# Shaping an antibody interface on FliS

An aspartate on a helix of FliS, a flagellar secretion chaperone from Spirochaetota, lay beneath the heavy-chain loops of an antibody Fv, close to a stretch of hydrophobic surface. All structures and binding changes described here were predicted by computation, not observed.

Target sequence: MSDNKQAQSYLEMKVKTASPIQLVLMLYDKAIVCLSTAIELLNKKSLKFDAINNNVIRAQDIVSELMLSLDFDQGGQIAQNLFAIYDYCMQQMIDGNIKKDPEMLKVVLNILTDLRAAWAEVEKKNSSMKPANSNNSDGSSINFKV

Starting Fv: VH: EVQLVESGGGLVQPKGSLKLSCAASGFTSEEALMNWVRQAPGKGLEWVARIGGYYRRNVTYYADSVKDRFTISRDDSQSMLYLQMNNLKTEDTAMYYCVRQFGMYWGQGTSVTVSS VL: DIQMTQSPASLSASVGETVTITCRASGNIGPFVAWFQQKQGKSPQLLVYNVFRLGDGVPSRFSGSGSGTQYSLKINSLQPEDFGSYYCQHRNVSSSTFGGGTKLEIK

This is the structural model for those sequences.
Amino acid sequence: MSDNKQAQSYLEMKVKTASPIQLVLMLYDKAIVCLSTAIELLNKKSLKFDAINNNVIRAQDIVSELMLSLDFDQGGQIAQNLFAIYDYCMQQMIDGNIKKDPEMLKVVLNILTDLRAAWAEVEKKNSSMKPANSNNSDGSSINFKV
Amino acid sequence: EVQLVESGGGLVQPKGSLKLSCAASGFTSEEALMNWVRQAPGKGLEWVARIGGYYRRNVTYYADSVKDRFTISRDDSQSMLYLQMNNLKTEDTAMYYCVRQFGMYWGQGTSVTVSS
Amino acid sequence: DIQMTQSPASLSASVGETVTITCRASGNIGPFVAWFQQKQGKSPQLLVYNVFRLGDGVPSRFSGSGSGTQYSLKINSLQPEDFGSYYCQHRNVSSSTFGGGTKLEIK
Repeated sequence: MSDNKQAQSYLEMKVKTASPIQLVLMLYDKAIVCLSTAIELLNKKSLKFDAINNNVIRAQDIVSELMLSLDFDQGGQIAQNLFAIYDYCMQQMIDGNIKKDPEMLKVVLNILTDLRAAWAEVEKKNSSMKPANSNNSDGSSINFKV
Repeated sequence: EVQLVESGGGLVQPKGSLKLSCAASGFTSEEALMNWVRQAPGKGLEWVARIGGYYRRNVTYYADSVKDRFTISRDDSQSMLYLQMNNLKTEDTAMYYCVRQFGMYWGQGTSVTVSS
Repeated sequence: DIQMTQSPASLSASVGETVTITCRASGNIGPFVAWFQQKQGKSPQLLVYNVFRLGDGVPSRFSGSGSGTQYSLKINSLQPEDFGSYYCQHRNVSSSTFGGGTKLEIK
């Protein structure tokens, strides 16, 4: 089996076994990569506008998925705050792509990077706090539904 | 440039089956969340089914009226969305629309008539 | 579970007038409310999403508002091309629900 096929099989297994918060982290990672790619192309003054546009639109689709997943019943003010942040990110990505302005995209990249770090801390604490025989008091469903 | 094209509609008897298809082209992302929405003649819009996008691409949801009778599925390598409709009823008679995301793009629709 | 009650079911107005269409949800809903326009014999088109955001290419004479259980679509300075049917929609991760629709006829 080639190294590509082994890597593909591992990634498919990781997605199928990921907890809700791990799925959120994967969404952030993909959006961050897309925005980083678009910003790099813009900073190099690349004329690959199709690639820039495709990466920004892909990041928009991912942030829309994050917005849809918000749990307003259980998440309360945190869900409302995240919605406002994601809505701001959407408008910055739309405007930044139209203007081809990498600084507007970088604002979004920084926000998503900070939020990812916060989610990663929640995931880390939940993993280290689960004894082998404990009842499930899962924090991984905070602000998100499946 | 961007296009959603439904096919597979037609006339079918009650308790019959039919499979609808939707071909997507010109879109920048092939992993997007997709829906089926229907409209009975002279009536309003009714959401039927959803399949998630990206890491939720195998997660499906159904309206209560079609649950256990309809199955939504996708083939991302061919940019296709499907709706398998089993045990059809006369109230399933409608124009069926393929819808990308939350209504940003709609197909032209394919007509399904369930009649004896 | 959420039902959307849209009113009025039909509306007649003249070019240049301002009209408002409303939707009432059966319970508090999140901000995922959209409005669609459907012209005779055509597929629906997105007008407004997330309560107040205009869809791509939608004229600024359209505006959405609302919170909690009450949501509205306002059309300022009606144009001849605005006649047709209008639908509100609420969505969450697992479902979508449309309002019953409003048929707008231009006098």

Numbering runs sequentially along each chain. The prefixes H: and L: mark the binder's heavy and light chains, and unprefixed residues belong to FliS.

## Design 1: Q to S at position H:101

With this CDR-H3 mutation, the binder was predicted to grip the target about as well as the start, which remained the running best. The glutamine had hydrogen-bonded to D61, whereas the shorter serine hardly reached it. That bond appeared dispensable, perhaps because H:R100 also paired with D61.

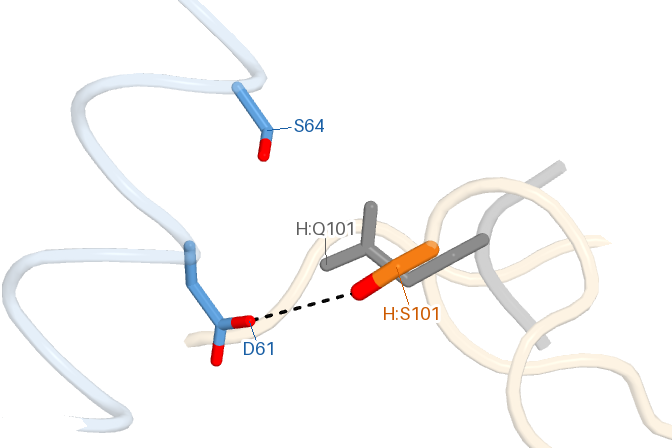
Q to S at H:101 near D61 and S64, with the old side chain gray, the new one orange and target residues blue. These views use one predicted model apiece and draw its polar contacts as dashes; the text counts only contacts that most of the models share.

## Design 2: F to M at position L:32

Methionine was tried in CDR-L1; predicted binding rose, making this the running best. Phenylalanine had packed against M67, L68, F72 and F83, and methionine kept all but F72. Its flexible chain may have fitted this hydrophobic patch more comfortably, although a distant new salt bridge, H:R57 to E12, could also have contributed.

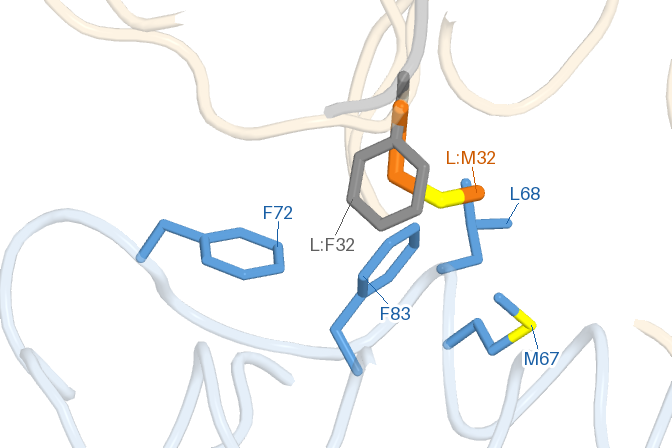
F to M at L:32 among M67, L68, F72 and F83.

## Design 3: T to Q at position H:28, I to R at L:29

These mutations left predicted affinity essentially unchanged and were not kept. In CDR-H1, glutamine loosened the threonine's packing on N54. In CDR-L1, arginine formed a salt bridge with D73 where isoleucine had made no steady contact, but repulsion from nearby K145 may have offset it.

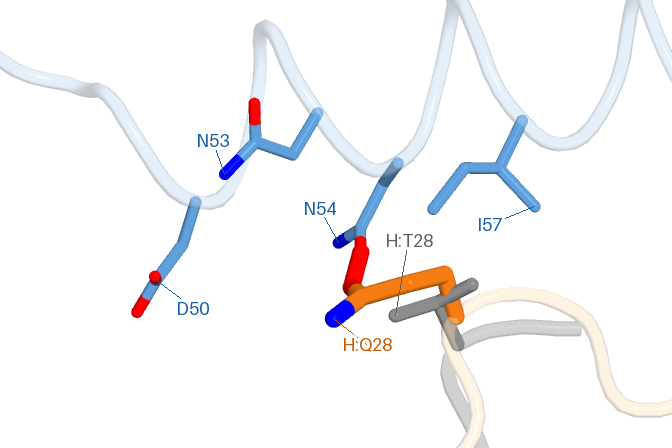
T to Q at H:28 near N54 and I57.

## Design 4: Y to E at position H:55, R to K at H:56, N to L at L:50, F to Y at L:52

This variant kept its predicted affinity, and the running best stood. In CDR-H2, glutamate retained the tyrosine's contacts with M26 and L27 but lost L11 and V15, while lysine lost the arginine's bonds to E65 and S69. In CDR-L2, leucine added M67 to the existing F83 contact, and L:Y52 stayed clear of the target. Light-chain gains, including hydrogen bonds from L:R53, may have balanced heavy-chain losses.

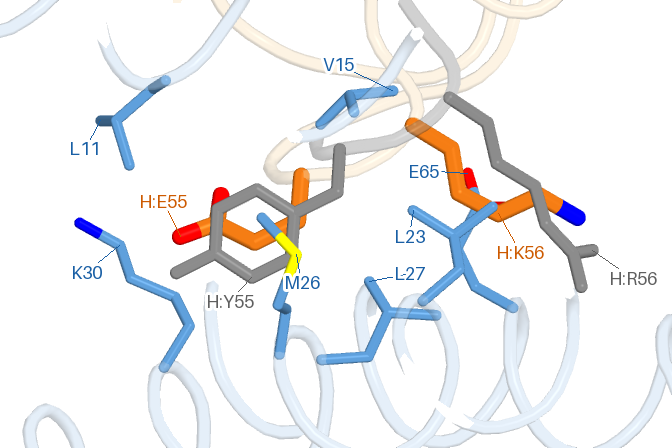
Y to E at H:55 and R to K at H:56 near V15, M26, L27 and E65.

## Design 5: P to N at position L:31, M to Y at L:32

With this pair, the binder was predicted to grip far worse, and both mutations were dropped. The original residues had together covered M67, L68, F72 and F83. Polar groups may have suited that patch poorly, but the complex could not be modelled reliably, so the cause remained uncertain.

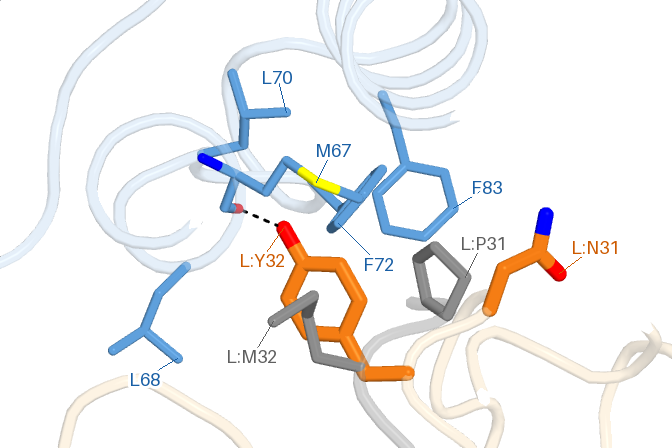
P to N at L:31 and M to Y at L:32 near M67, L68, F72 and F83.

## Design 6: Y to D at position H:55

Aspartate was tried alone; modelled binding fell, and tyrosine stayed. Aspartate gained a salt bridge with K30 and still touched M26, but gave up L11, V15 and L27. The charge pair apparently could not replace that hydrophobic coverage. The longer glutamate of design 4 had kept L27, and its companion mutations may have compensated.

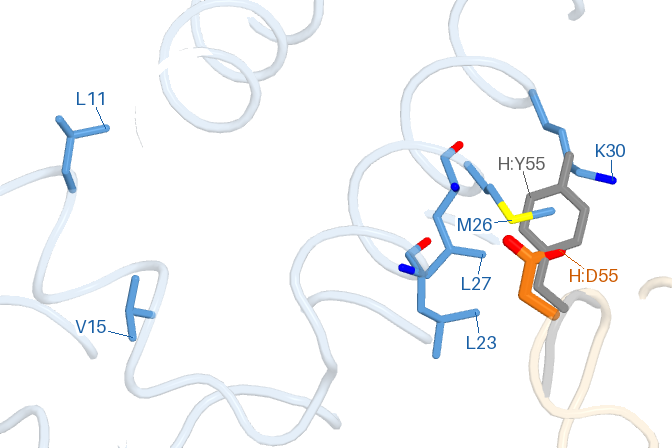
Y to D at H:55 near L11, V15, M26, L27 and K30.

## Design 7: L to D at position H:33, G to R at H:53, N to G at H:58, R to M at L:53

Together these mutations sharply lowered predicted affinity and were discarded. No dependable pose emerged. Previously, H:L33 and H:G53 had grazed E65, H:N58 had hydrogen-bonded to E12, and L:R53 had paired with D87. Charge repulsion, crowding and lost polar bonds were all plausible causes.

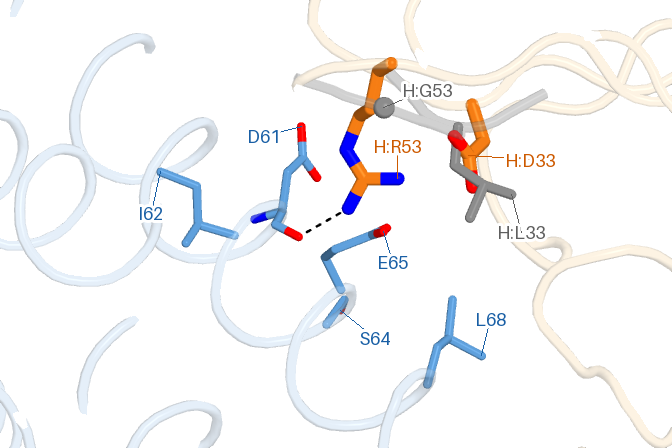
L to D at H:33 and G to R at H:53 near D61, E65 and L68.

## Design 8: V to R at position L:93

This CDR-L3 variant gained predicted affinity and became the running best. Valine had packed on L68, K145 and V146. Arginine instead lay against S69 and formed a salt bridge with D71, suggesting that a long, positive side chain suited this polar edge. H:L33 also settled against E65 and L68.

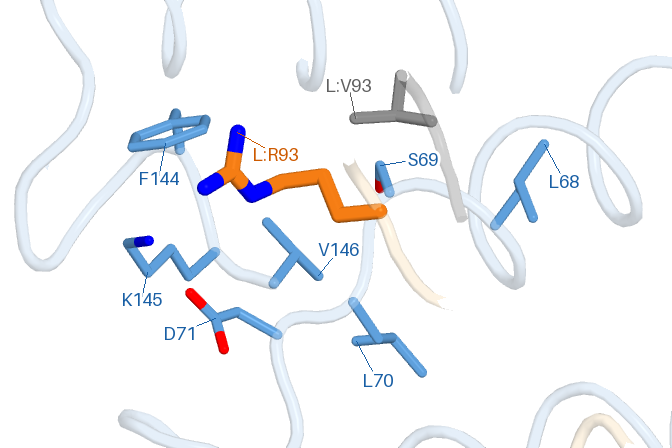
V to R at L:93 near L68, S69, D71 and K145.

## Design 9: G to Y at position L:30

With tyrosine in CDR-L1, the binder was expected to grip less well, so glycine stayed. Glycine had only brushed F72 and Q80, and the new ring packed on F72. However, H:T28 lost N54 and I57, so the added bulk may have disturbed the fit elsewhere.

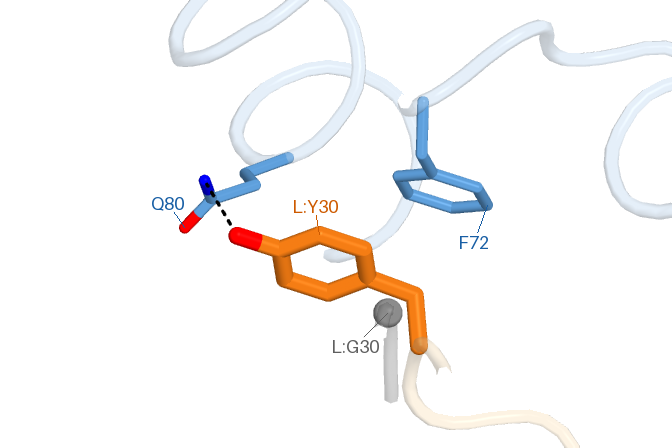
G to Y at L:30 near F72 and Q80.

## Design 10: L to P at position H:33, G to L at H:52, Q to P at H:101, M to S at H:104

These mutations were tried together; computed binding rose, and all entered the running best. H:P33 preserved packing on E65 and L68, and H:L52 added packing on E65. H:P101 gave up the hydrogen bond to D61, while position H:104 remained out of contact. The pose shifted, bringing H:E31 against K30 and I62, and H:A32 against D61. No single mutation could be credited.

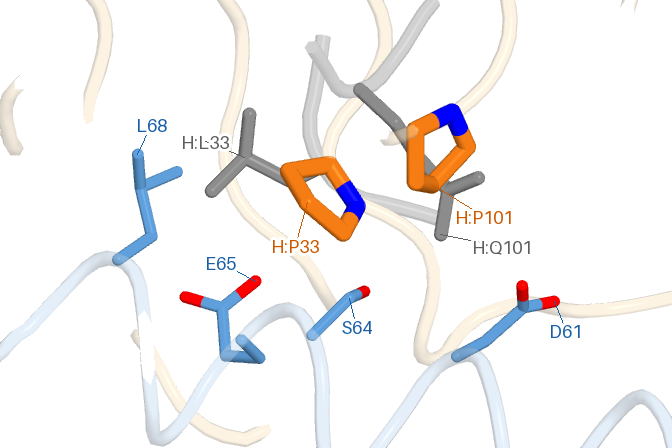
L to P at H:33 and Q to P at H:101 near D61, S64, E65 and L68.

## Design 11: D to E at position L:56

This CDR-L2 mutation left predicted affinity about the same and was not kept. The longer glutamate packed on I98, which aspartate had only grazed, but this peripheral contact apparently added little.

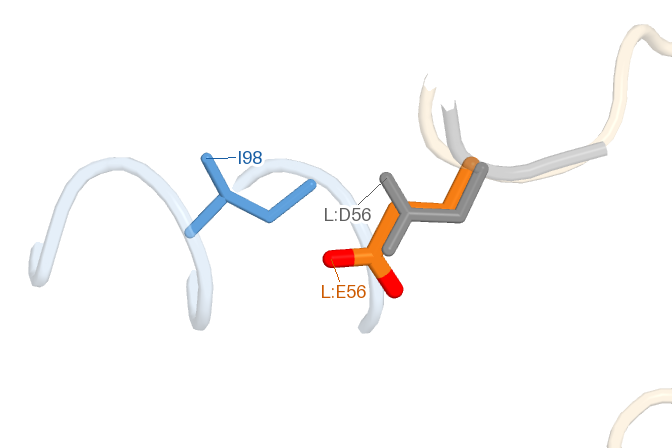
D to E at L:56 beside I98.

## Design 12: P to T at position H:33, P to G at L:31

The double variant gained predicted affinity and became the running best. Both positions lost packing, H:33 on E65 and L68, and L:31 on F72 and F83, so their own contacts did not explain the gain. Removing the prolines may have let the loops relax: L:M32 reached F72, H:Y55 reached K30, and the H:T28 backbone hydrogen-bonded to N54.

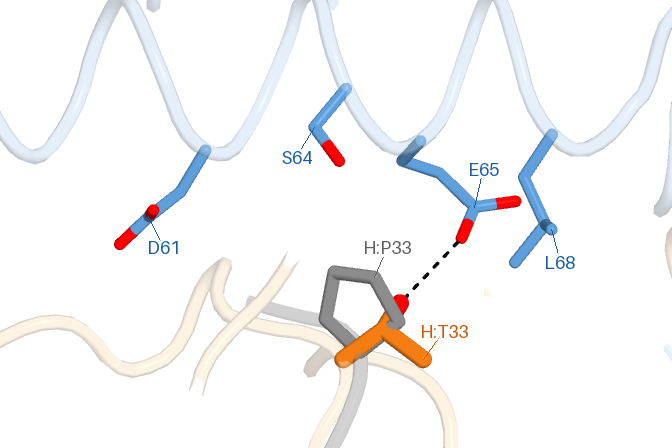
P to T at H:33 near E65 and L68.

## Design 13: F to P at position H:102

With proline in this CDR-H3 position, the binder was predicted to grip worse, and phenylalanine stayed. The aromatic ring had packed on S64, M67 and M90. Proline touched D61 and S64 but missed both methionines, probably sacrificing useful hydrophobic burial.

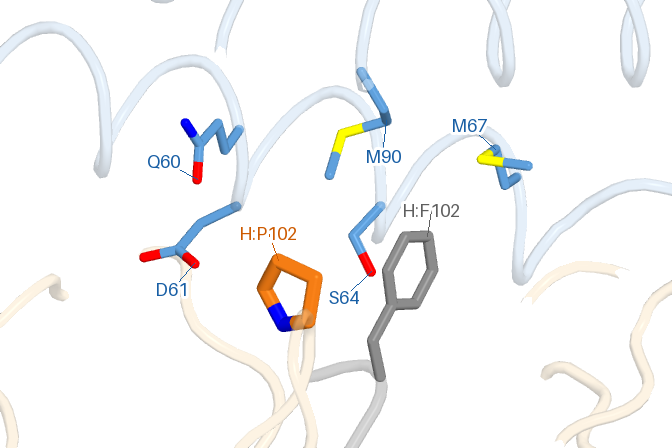
F to P at H:102 near D61, S64, M67 and M90.

## Design 14: F to G at position H:27, Y to T at L:49

Smaller residues were tried at both positions; predicted binding fell steeply, and neither was kept. H:F27 had packed on I57, while the framework residue L:Y49 had packed on I94 and hydrogen-bonded to Q91. Neither replacement made steady contact. Both rings may have mattered, but their contributions were not separated.

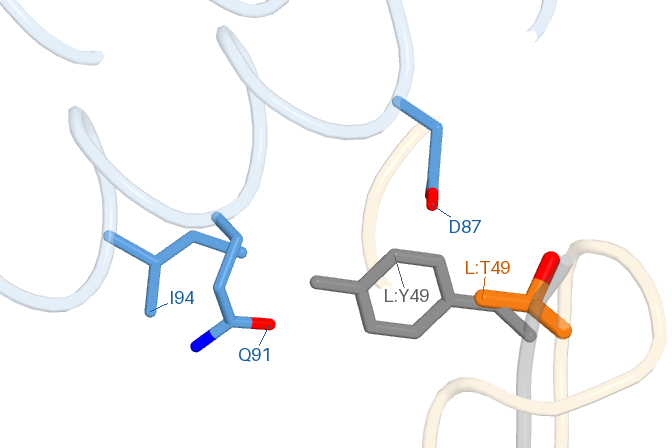
Y to T at L:49 near D87, Q91 and I94.

## Design 15: S to D at position H:29, L to A at H:52, Y to P at H:55, F to L at H:102

This combination greatly lowered predicted affinity and was set aside. H:D29 touched R58 in place of the serine's hydrogen bond to D61, and H:A52 lost the leucine's faint contacts. H:P55 kept V15, M26 and L27 but lost K30, while H:L102 retained only M90. The pose also shifted, so the decline could not be assigned to one mutation.

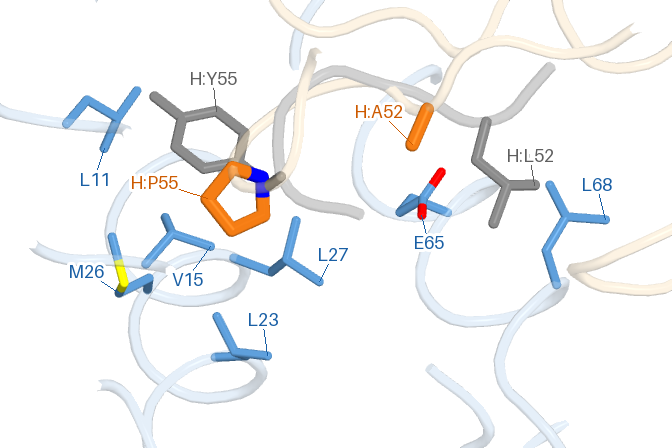
L to A at H:52 and Y to P at H:55 near V15, M26, L27 and E65.

## Design 16: R to L at position L:91

This CDR-L3 variant kept its predicted affinity, leaving the running best in place. Both side chains only skimmed L68, consistent with a marginal role at the interface.

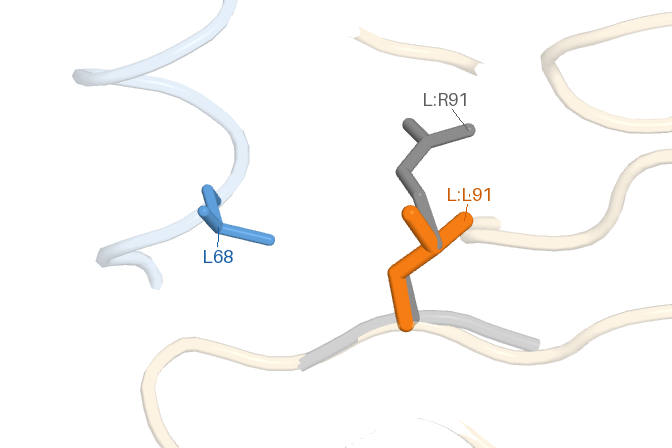
R to L at L:91 beside L68.

## The resulting binder

Design 12 was the best overall, with a confidently modelled interface and far stronger predicted binding than the start. It carried H:T33, H:L52, H:P101, H:S104, L:G31, L:M32 and L:R93.

Final Fv: VH: EVQLVESGGGLVQPKGSLKLSCAASGFTSEEATMNWVRQAPGKGLEWVARILGYYRRNVTYYADSVKDRFTISRDDSQSMLYLQMNNLKTEDTAMYYCVRPFGSYWGQGTSVTVSS VL: DIQMTQSPASLSASVGETVTITCRASGNIGGMVAWFQQKQGKSPQLLVYNVFRLGDGVPSRFSGSGSGTQYSLKINSLQPEDFGSYYCQHRNRSSSTFGGGTKLEIK

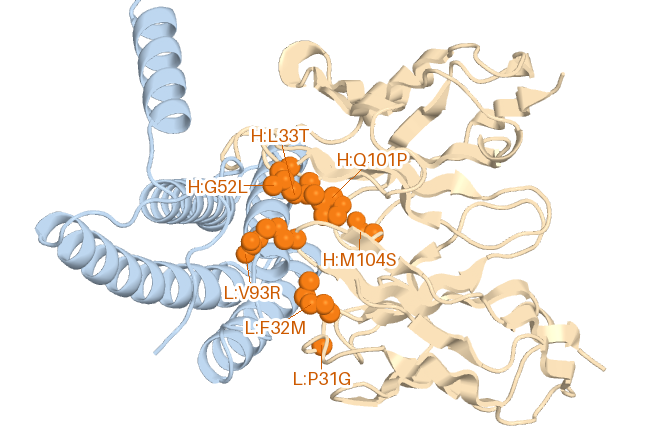
The final complex, with FliS pale blue, the binder pale orange and side chains that differ from the start as orange spheres.

## What FliS wanted from a binder

The predictions favored hydrophobic coverage bordered by complementary charges. Flexible L:M32 suited the patch of M67, L68, F72 and F83, while aromatic H:F102 reached M67 and M90, and H:Y55 covered V15, M26 and L27. The rings of H:F27 on I57 and L:Y49 on I94 seemed worth preserving, though they were tested only together.

Around these patches, the final model paired H:R100 with D61, H:R56 with E65, and L:R53 with D87, although design 4 tolerated losing the first two pairings amid other changes. Arginine was also favored at L:93, where it ultimately bonded to the backbone of L68 and S69 rather than to D71.

The predictions disfavored aspartate at H:55, proline at H:102, tyrosine at L:30, and asparagine with tyrosine at L:31 and L:32. A new contact seemed worthwhile only when the rest of the interface could accommodate it.